# Mutating a minibinder against a MarR-family regulator

Target, a MarR-family DNA-binding transcriptional regulator from Nitrobacteraceae: MLVKRAEQAMVRTKSAVLKSVGLSPSQYVALYELDQQSGITAATLARACLVTPQAMMILLKSMEQQGLITRSSHPRHQNVLELHMTEVGREALQVARERVDPIERRVFGVFSPKDMAAFREFLSRFIEAFEQG

Starting binder, a 72-residue minibinder: SPDFVYDMLSFMGPEQLAAYRDEFLALGSEEDKKDFARRLLKDWFGDNPDFTNKSDDEIAEIVEILRDYFNQ

Predicted starting complex, target first:
């Protein structure tokens, strides 16, 4: 219950801020992941974003219509298209991070560096315990 | 553009792709291949008109992608 409440608080706060830059939370996460991993397939992005194939396909359609992403052929697999951020997508991500980063700094700034390290360690162990399953 | 079809195919495993390939290549007419493409979109997107409400010309483009993909 507490973990779900923490996640919902994060999503609600970020959603309000992202609305002001014209991004949904899902679009923000997708752009963030594309910034971390250039030239990836839709299947790889869906796994990184923790969404279903159909949800990713719907999301990619909306992002393409807004000019945030483009596709190019994979260098070794001609039938594979890789996803890339456009310049518009990079600018949108930059503005979004400028709005989100101060909120995260304030929220996580209530913790000492030691407590922050412990928090990350405990969350990692929690996730790992479920995934061993 | 019909490039989303490549994304859709990227989610399919080898067994699913082989089954679709065998069905598509066995179809004798372009109209049957167009019907196949419409069924494939409906299987994946159901009632979502953004993906299933395609003109005949758009479906023809999708058929050409499937033809190129399955003839590799």
């Amino acid at each position: 219950m507490l973990v779900k409440r923490a996640e919902q608080a994060m999503v609600r706060t970020k959603s309000a801020v992202l609305k002001s830059v014209g991004l949904s939370p899902s679009q923000y996460v997708a752009l963030y992941e594309l910034d971390q991993q250039s030239g990836i397939t839709a299947a790889t992005l869906a796994r990184a974003c923790l969404v279903t194939p159909q949800a990713m396909m719907i999301l990619l359609k909306s992002m393409e219509q807004q000019g945030l992403i483009t596709r190019s052929s994979h260098p070794r697999h001609q039938n594979v298209l890789e996803l890339h951020m456009t310049e518009v997508g990079r600018e949108a991500l930059q503005v979004a991070r400028e709005r989100v980063d101060p909120i995260e700094r304030r929220v996580f700034g209530v913790f000492s560096p030691k407590d922050m390290a412990a928090f990350r360690e405990f969350l990692s162990r929690f996730i790992e315990a479920f995934e061993q399953g | 553009s019909p490039d989303f079809v490549y994304d859709m195919l990227s989610f399919m495993g080898p067994e699913q792709l082989a089954a679709y390939r065998d069905e598509f290549l066995a179809l004798g007419s372009e109209e049957d291949k167009k019907d196949f493409a419409r069924r494939l979109l409906k299987d994946w997107f159901g009632d979502n008109p953004d993906f299933t409400n395609k003109s005949d010309d758009e479906i023809a483009e999708i058929v050409e992608i499937l033809r190129d993909y399955f003839n590799q």

The site on the target includes helical residues A42, A43, A46, P53, Q54, M56, M57, I58 and K61, strand residues R71 and L81, and loop residues T41 and N79. The starting binder faces it with helix 1, helix 3, the loop after helix 3, and its C-terminal end.

Every structure and binding outcome here comes from computation, not experiment. Each mutant is made from, and compared with, the best design so far, called the incumbent. Mutations are always in the binder.

## 1. S10W

Q: Binder S10, in helix 1, only grazes target A42 and A43. Is S10W worth synthesizing for tighter binding?

A: No, it is predicted to bind far worse. The mutant has no reliable pose, so its contacts are unknown. Tryptophan may be too bulky to sit this close to the target helix.

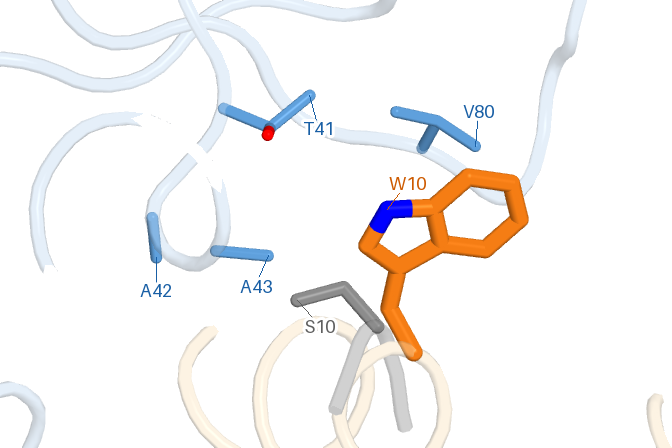
S10W is shown near target T41, A42, A43 and V80, with the old side chain gray, the new one orange and target residues blue. In every panel, a dashed line is a polar contact in that particular model; a bond that most other predictions lack is treated as absent in the text.

## 2. F51Q

Q: Binder F51, in the loop after helix 3, rests against target M57, I58 and K61. Does F51Q improve complementarity at the interface?

A: No, predicted binding worsens, and the binder's placement becomes uncertain. A polar amide is probably a poor substitute for an aromatic ring against methionine, isoleucine and the hydrocarbon stem of lysine.

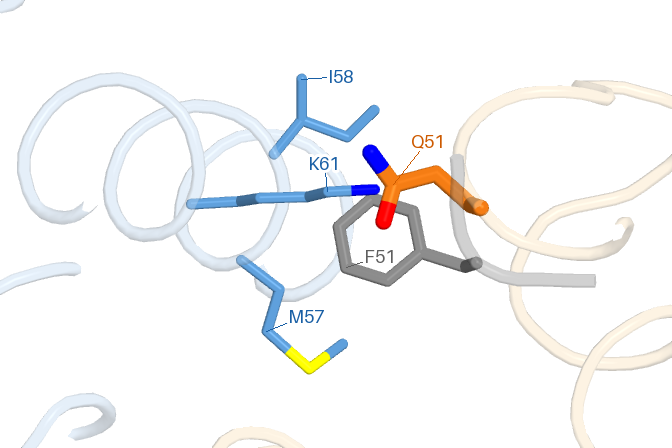
F51Q is shown with target M57, I58 and K61.

## 3. D7I+M8Y+Y69H

Q: In binder helix 1, D7 forms a salt bridge with target R71 and touches A42 and M57, while M8 brushes target M57. Binder Y69, in helix 4, lies against target N79. What is the binding outcome of D7I+M8Y+Y69H?

A: A large predicted reduction, with no dependable model of the complex. Isoleucine cannot keep the salt bridge, a plausible cost, but the three effects cannot be separated.

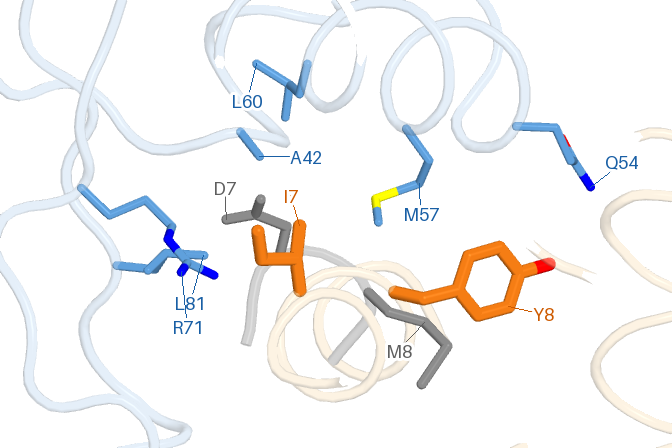
D7I and M8Y appear among target A42, Q54, M57 and R71.

## 4. F51V

Q: The ring of binder F51 covers target M57, I58 and K61. If the goal is tighter binding, is F51V worth making?

A: No, the prediction is weaker binding, and no clear binding mode emerges. Valine is hydrophobic but short, which suggests that this loop position needs reach or a broad face as well as nonpolar character.

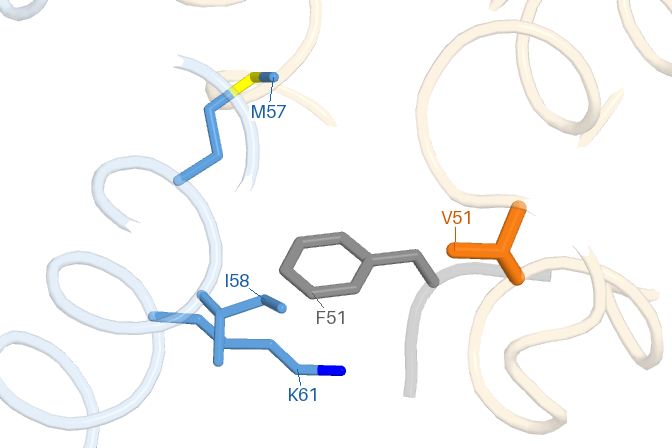
F51V appears beside target M57, I58 and K61.

## 5. S10T

Q: Binder S10 makes only glancing contact with target A42 and A43. Does S10T improve the fit to the target?

A: Yes, predicted binding improves, and this mutant becomes the incumbent. T10 sits against target T41 and hydrogen-bonds to the backbone of target A43. Threonine keeps the hydroxyl and adds a methyl group, which may fill a small gap and orient the hydroxyl without the crowding expected of tryptophan.

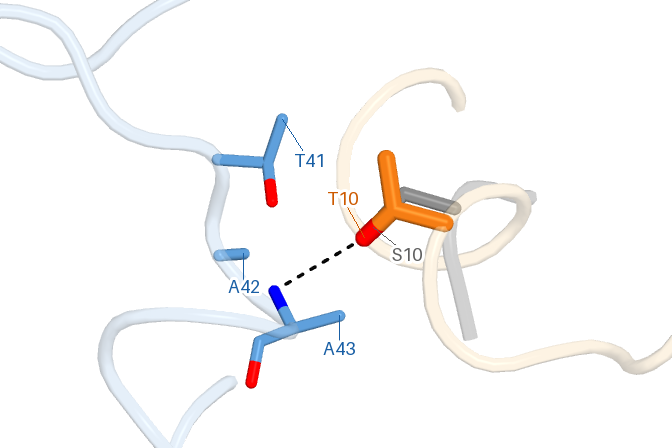
S10T is drawn with target T41, A42 and A43.

## 6. D50P+F51I+Y69L

Q: Binder loop residue D50 touches target K61, its neighbor F51 meets target M57, I58 and K61, and binder Y69 meets target N79. How does D50P+F51I+Y69L affect binding?

A: Predicted binding drops sharply. P50 and L69 keep their target partners, but I51 only skims K61. Target M57 also loses binder F4 while gaining binder M8 and W44. Loss of the F51 ring probably contributes, as the single mutants suggest, though proline also removes a negative charge near the target lysine.

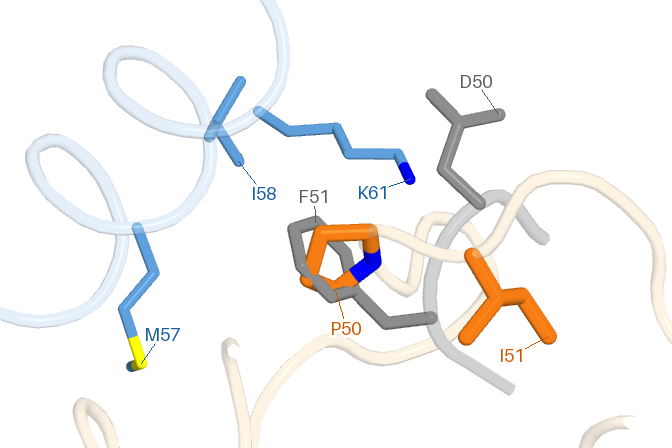
F51I and D50P are shown with target M57, I58 and K61.

## 7. S1D+D3Y+K54L

Q: Binder S1, at the N-terminus, has no lasting target contact. Binder D3, in helix 1, touches target L81, and binder loop residue K54 lies near the similarly charged target K61. Does S1D+D3Y+K54L merit synthesis as a tighter binder?

A: No, it is expected to bind far worse, and it cannot be placed reliably. Removing a charge repulsion should help in principle, so something presumably outweighs it. The contacts do not reveal what.

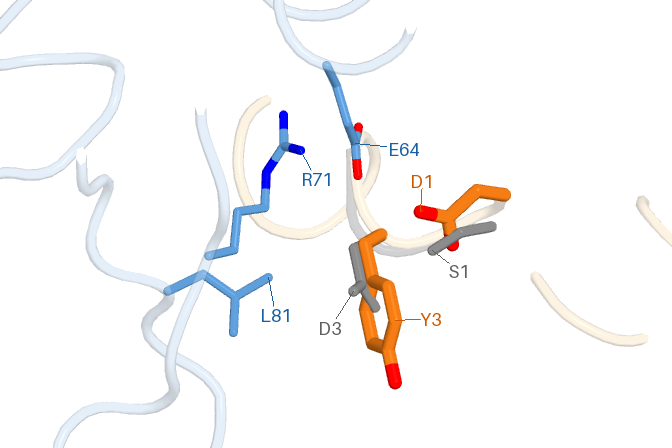
D3Y and S1D are drawn with target E64, R71 and L81.

## 8. G13T+W44F+Q72T

Q: Binder loop residue G13 makes no consistent target contact. Binder W44, in helix 3, lies on target P53 and Q54, and the binder's last residue, Q72, grazes target N79. Does G13T+W44F+Q72T make the interface more complementary?

A: Yes, predicted binding improves greatly, and all three mutations join S10T in the incumbent. F44 keeps target P53 and Q54, adds M57, and makes a backbone hydrogen bond to Q54. T72 hydrogen-bonds to target N79, while T13 still has no regular partner. The smaller ring may let helix 3 settle closer, but no single mutation can take the credit.

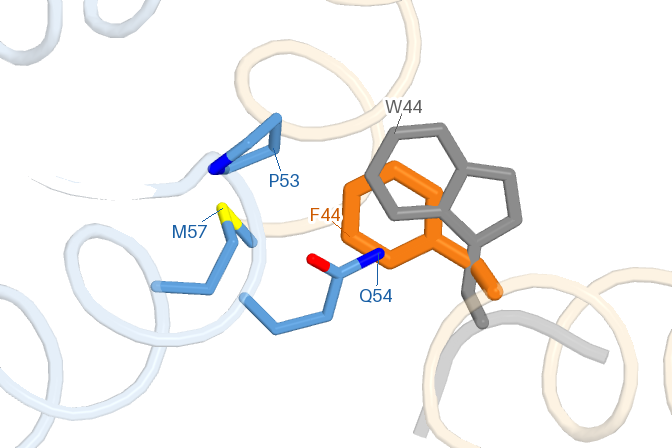
W44F appears with target P53, Q54 and M57.

## 9. F11H

Q: Binder F11, in helix 1, nestles among target A42, A43, A46, P53, M56 and M57. What is the binding outcome of F11H?

A: A large predicted reduction, with no trustworthy pose. This pocket is lined with nonpolar side chains, so a smaller, polar imidazole probably fills it poorly and sheds water without finding hydrogen-bond partners.

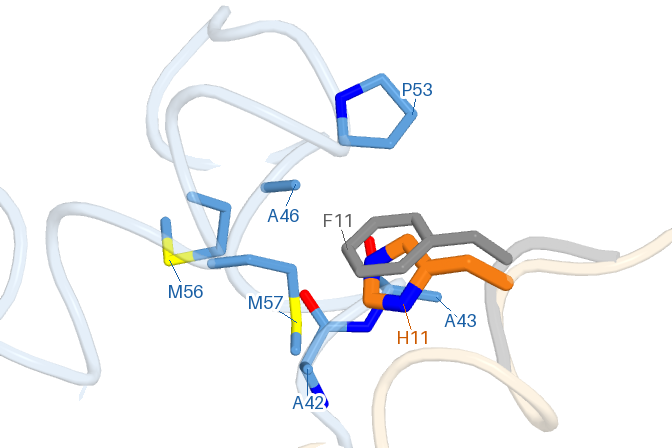
F11H is laid onto the incumbent's pose among target A42, A43, A46, P53, M56 and M57.

## 10. F11Y+F44H+T72L

Q: Binder F11 occupies that nonpolar pocket, F44 meets target P53, Q54 and M57, and binder T72 hydrogen-bonds to target N79. Is F11Y+F44H+T72L worth synthesizing to gain affinity?

A: No, computed binding is far weaker, and the arrangement of the complex is uncertain. Two mutations bring polar groups to largely nonpolar surfaces, and the third removes a hydroxyl beside an asparagine. Any of them could contribute.

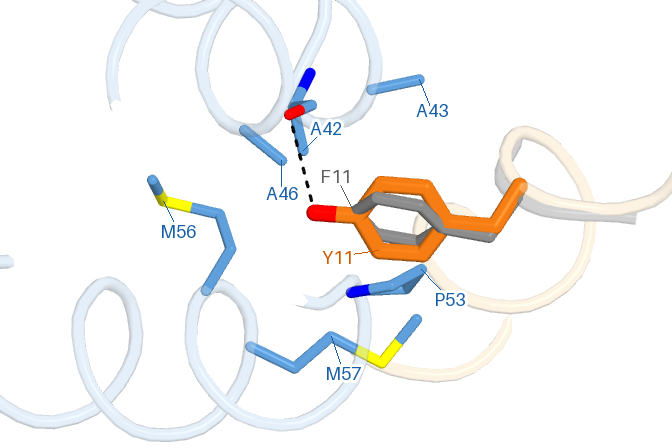
F11Y is shown among target A42, A43, A46, P53, M56 and M57.

## 11. T10F

Q: Binder T10 touches target T41 and hydrogen-bonds to the backbone of target A43. Does T10F improve complementarity?

A: No, modelled binding worsens greatly. F10 contacts target T41, A43 and V80, but the hydrogen bond is gone. Elsewhere, binder F44 loses target M57, and binder T72 loses its bond to target N79. A large ring here seems to push the binder out of position, which would also account for S10W.

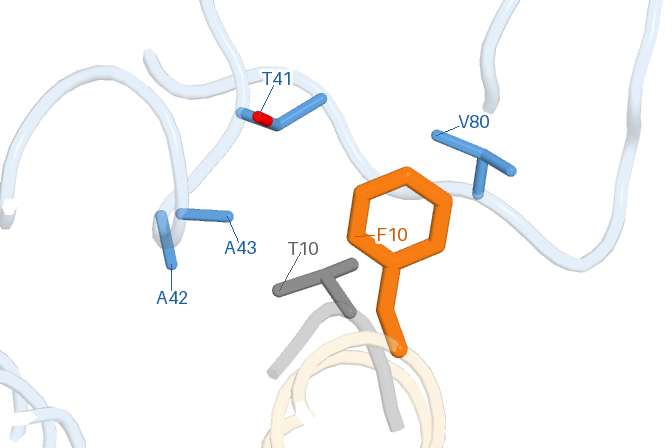
T10F is drawn beside target T41, A42, A43 and V80.

## 12. F51R

Q: Binder F51 lies across target M57, I58 and K61. What does F51R do to binding?

A: It causes a large predicted loss. R51 hydrogen-bonds to the backbone of target M57 and still touches K61, but it gives up I58 and brings a positive charge close to that lysine. Repulsion and lost nonpolar packing probably outweigh the new bond.

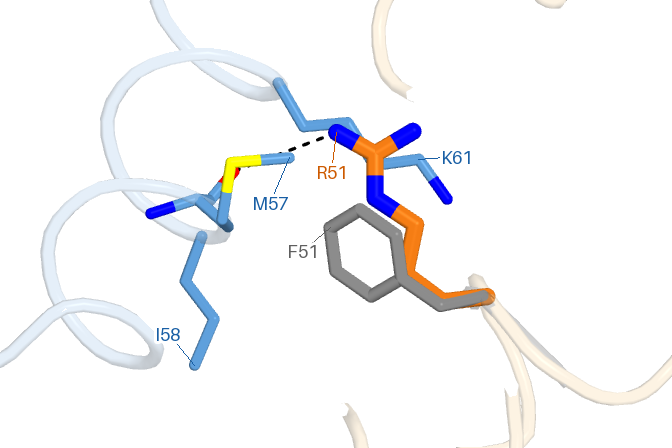
F51R is shown next to target M57, I58 and K61.

## 13. F4Y+D7W+F45L

Q: Binder F4, in helix 1, and F45, in helix 3, both press on target M57, while binder D7 pairs with target R71. Is F4Y+D7W+F45L a good candidate to make for tighter binding?

A: No, it is predicted to bind much more weakly and has no well-defined pose. Losing the salt bridge, adding bulk and disturbing the rings around target M57 are all possible causes.

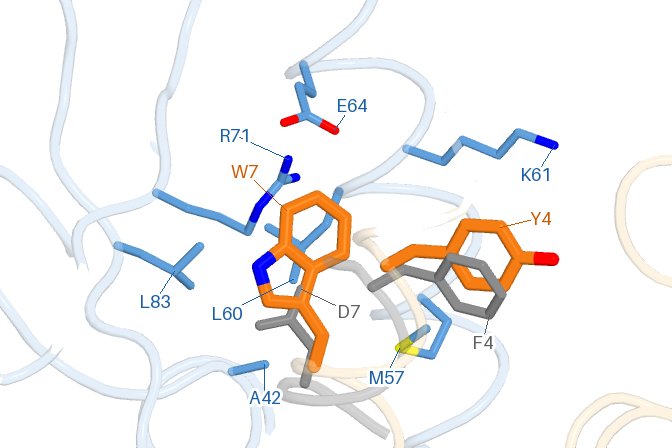
D7W and F4Y appear with target A42, M57, L60, K61 and R71.

## 14. Y6A+D7P+F44S

Q: Binder Y6, in helix 1, rests on target N79 and L81. Binder D7 bridges to target R71, and binder F44 covers target P53, Q54 and M57. Does Y6A+D7P+F44S give a better match to the target?

A: No, predicted binding falls steeply, leaving no credible placement. Two aromatic side chains and the salt bridge go at once, and proline may distort helix 1, so the cost is plausibly shared.

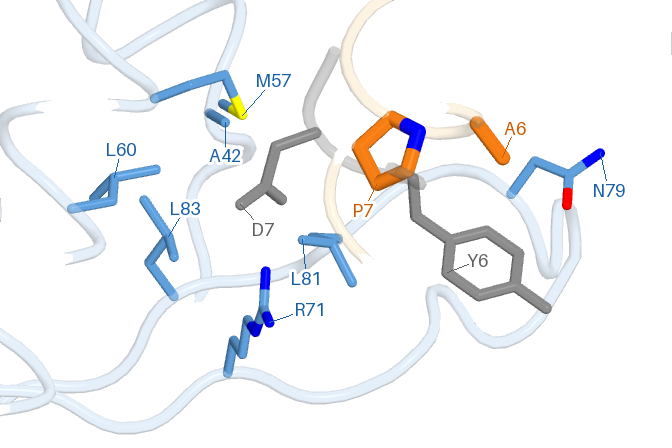
D7P and Y6A are shown with target A42, M57, R71, N79 and L81.

## 15. D7Y+F44M+F45I

Q: Binder D7, F44 and F45 all touch target M57. D7 also pairs with target R71, and F44 reaches target P53 and Q54. What is the binding outcome of D7Y+F44M+F45I?

A: A large predicted reduction, and the new contacts cannot be assigned. The helix 3 replacements remain hydrophobic but lack flat rings, and tyrosine lacks aspartate's charge. Either kind of change might be responsible.

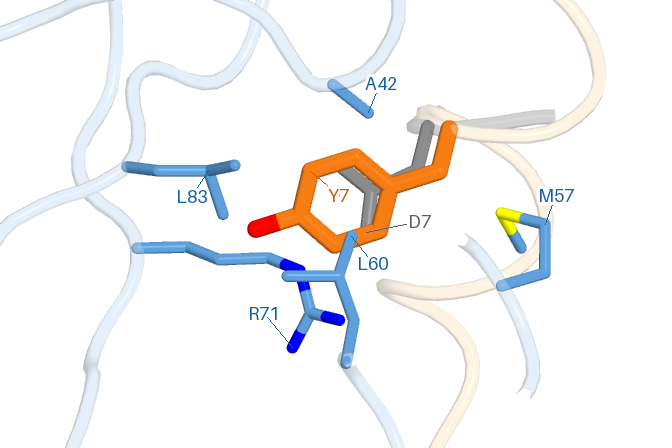
D7Y is laid onto the incumbent's pose near target A42, M57, L60, R71 and L83.

## 16. D7E

Q: Binder D7 fits against target A42, M57 and R71, forming a salt bridge with the arginine. Is D7E worth synthesizing for a tighter complex?

A: No, it is predicted to bind far worse. E7 keeps those contacts and the salt bridge, and even adds target L81. However, binder D3 loses target L81, and binder T10 loses both target T41 and its hydrogen bond to A43. The extra methylene probably shifts helix 1, suggesting that length matters here as well as charge.

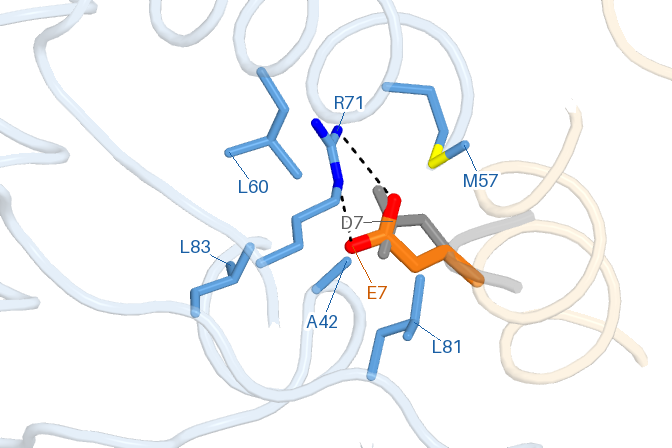
D7E is drawn with target A42, M57, R71 and L81.

## 17. T72S

Q: Binder T72, at the C-terminus, hydrogen-bonds to target N79. Does T72S improve complementarity at the interface?

A: No, predicted binding is about the same, so the incumbent stays. S72 keeps the hydrogen bond, which suggests that threonine's methyl group adds little here.

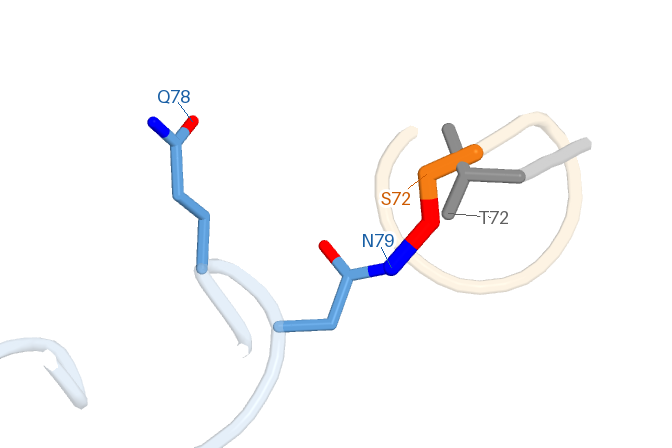
T72S appears beside target Q78 and N79.

## The resulting design

The best design overall carries S10T+G13T+W44F+Q72T. It is predicted to bind far better than the starting binder, and its interface is modelled with confidence.

Final sequence: SPDFVYDMLTFMTPEQLAAYRDEFLALGSEEDKKDFARRLLKDFFGDNPDFTNKSDDEIAEIVEILRDYFNT

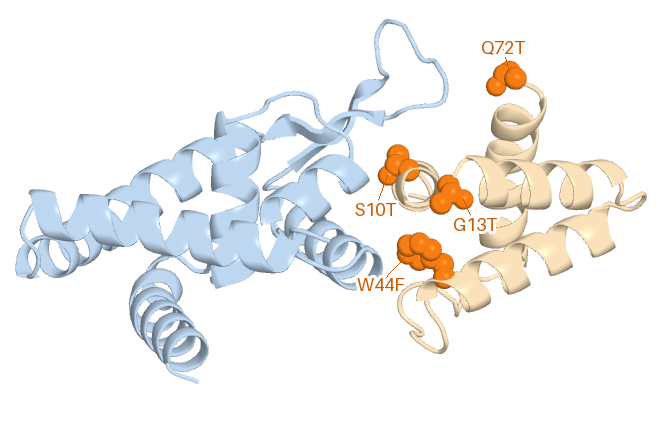
The whole final complex is shown with the target pale blue, the binder pale orange and the side chains that differ from the start as orange spheres.

## What this target wants from a binder

The predictions favor a nonpolar, aromatic core. Binder F11 fills the pocket formed by target A42, A43, A46, P53, M56 and M57, and binder F51 covers target M57, I58 and K61. Binder F4, F44 and F45 complete the cluster around target M57, although these three are only ever varied alongside other positions.

Around that core, they favor short polar side chains: aspartate at binder position 7 for target R71, and threonine at position 10 for target T41 and the A43 backbone. At position 72, threonine and serine serve target N79 about equally. Binder D3, Y6 and Y69 line the edge at target N79 and L81, but their individual importance is untested.

The predictions argue against large rings at binder position 10, histidine at 11, and small, polar or positive replacements at 51. They also disfavor lengthening D7, even with its charge intact. As T10F and D7E suggest, a new local contact can cost more elsewhere in the interface than it gains.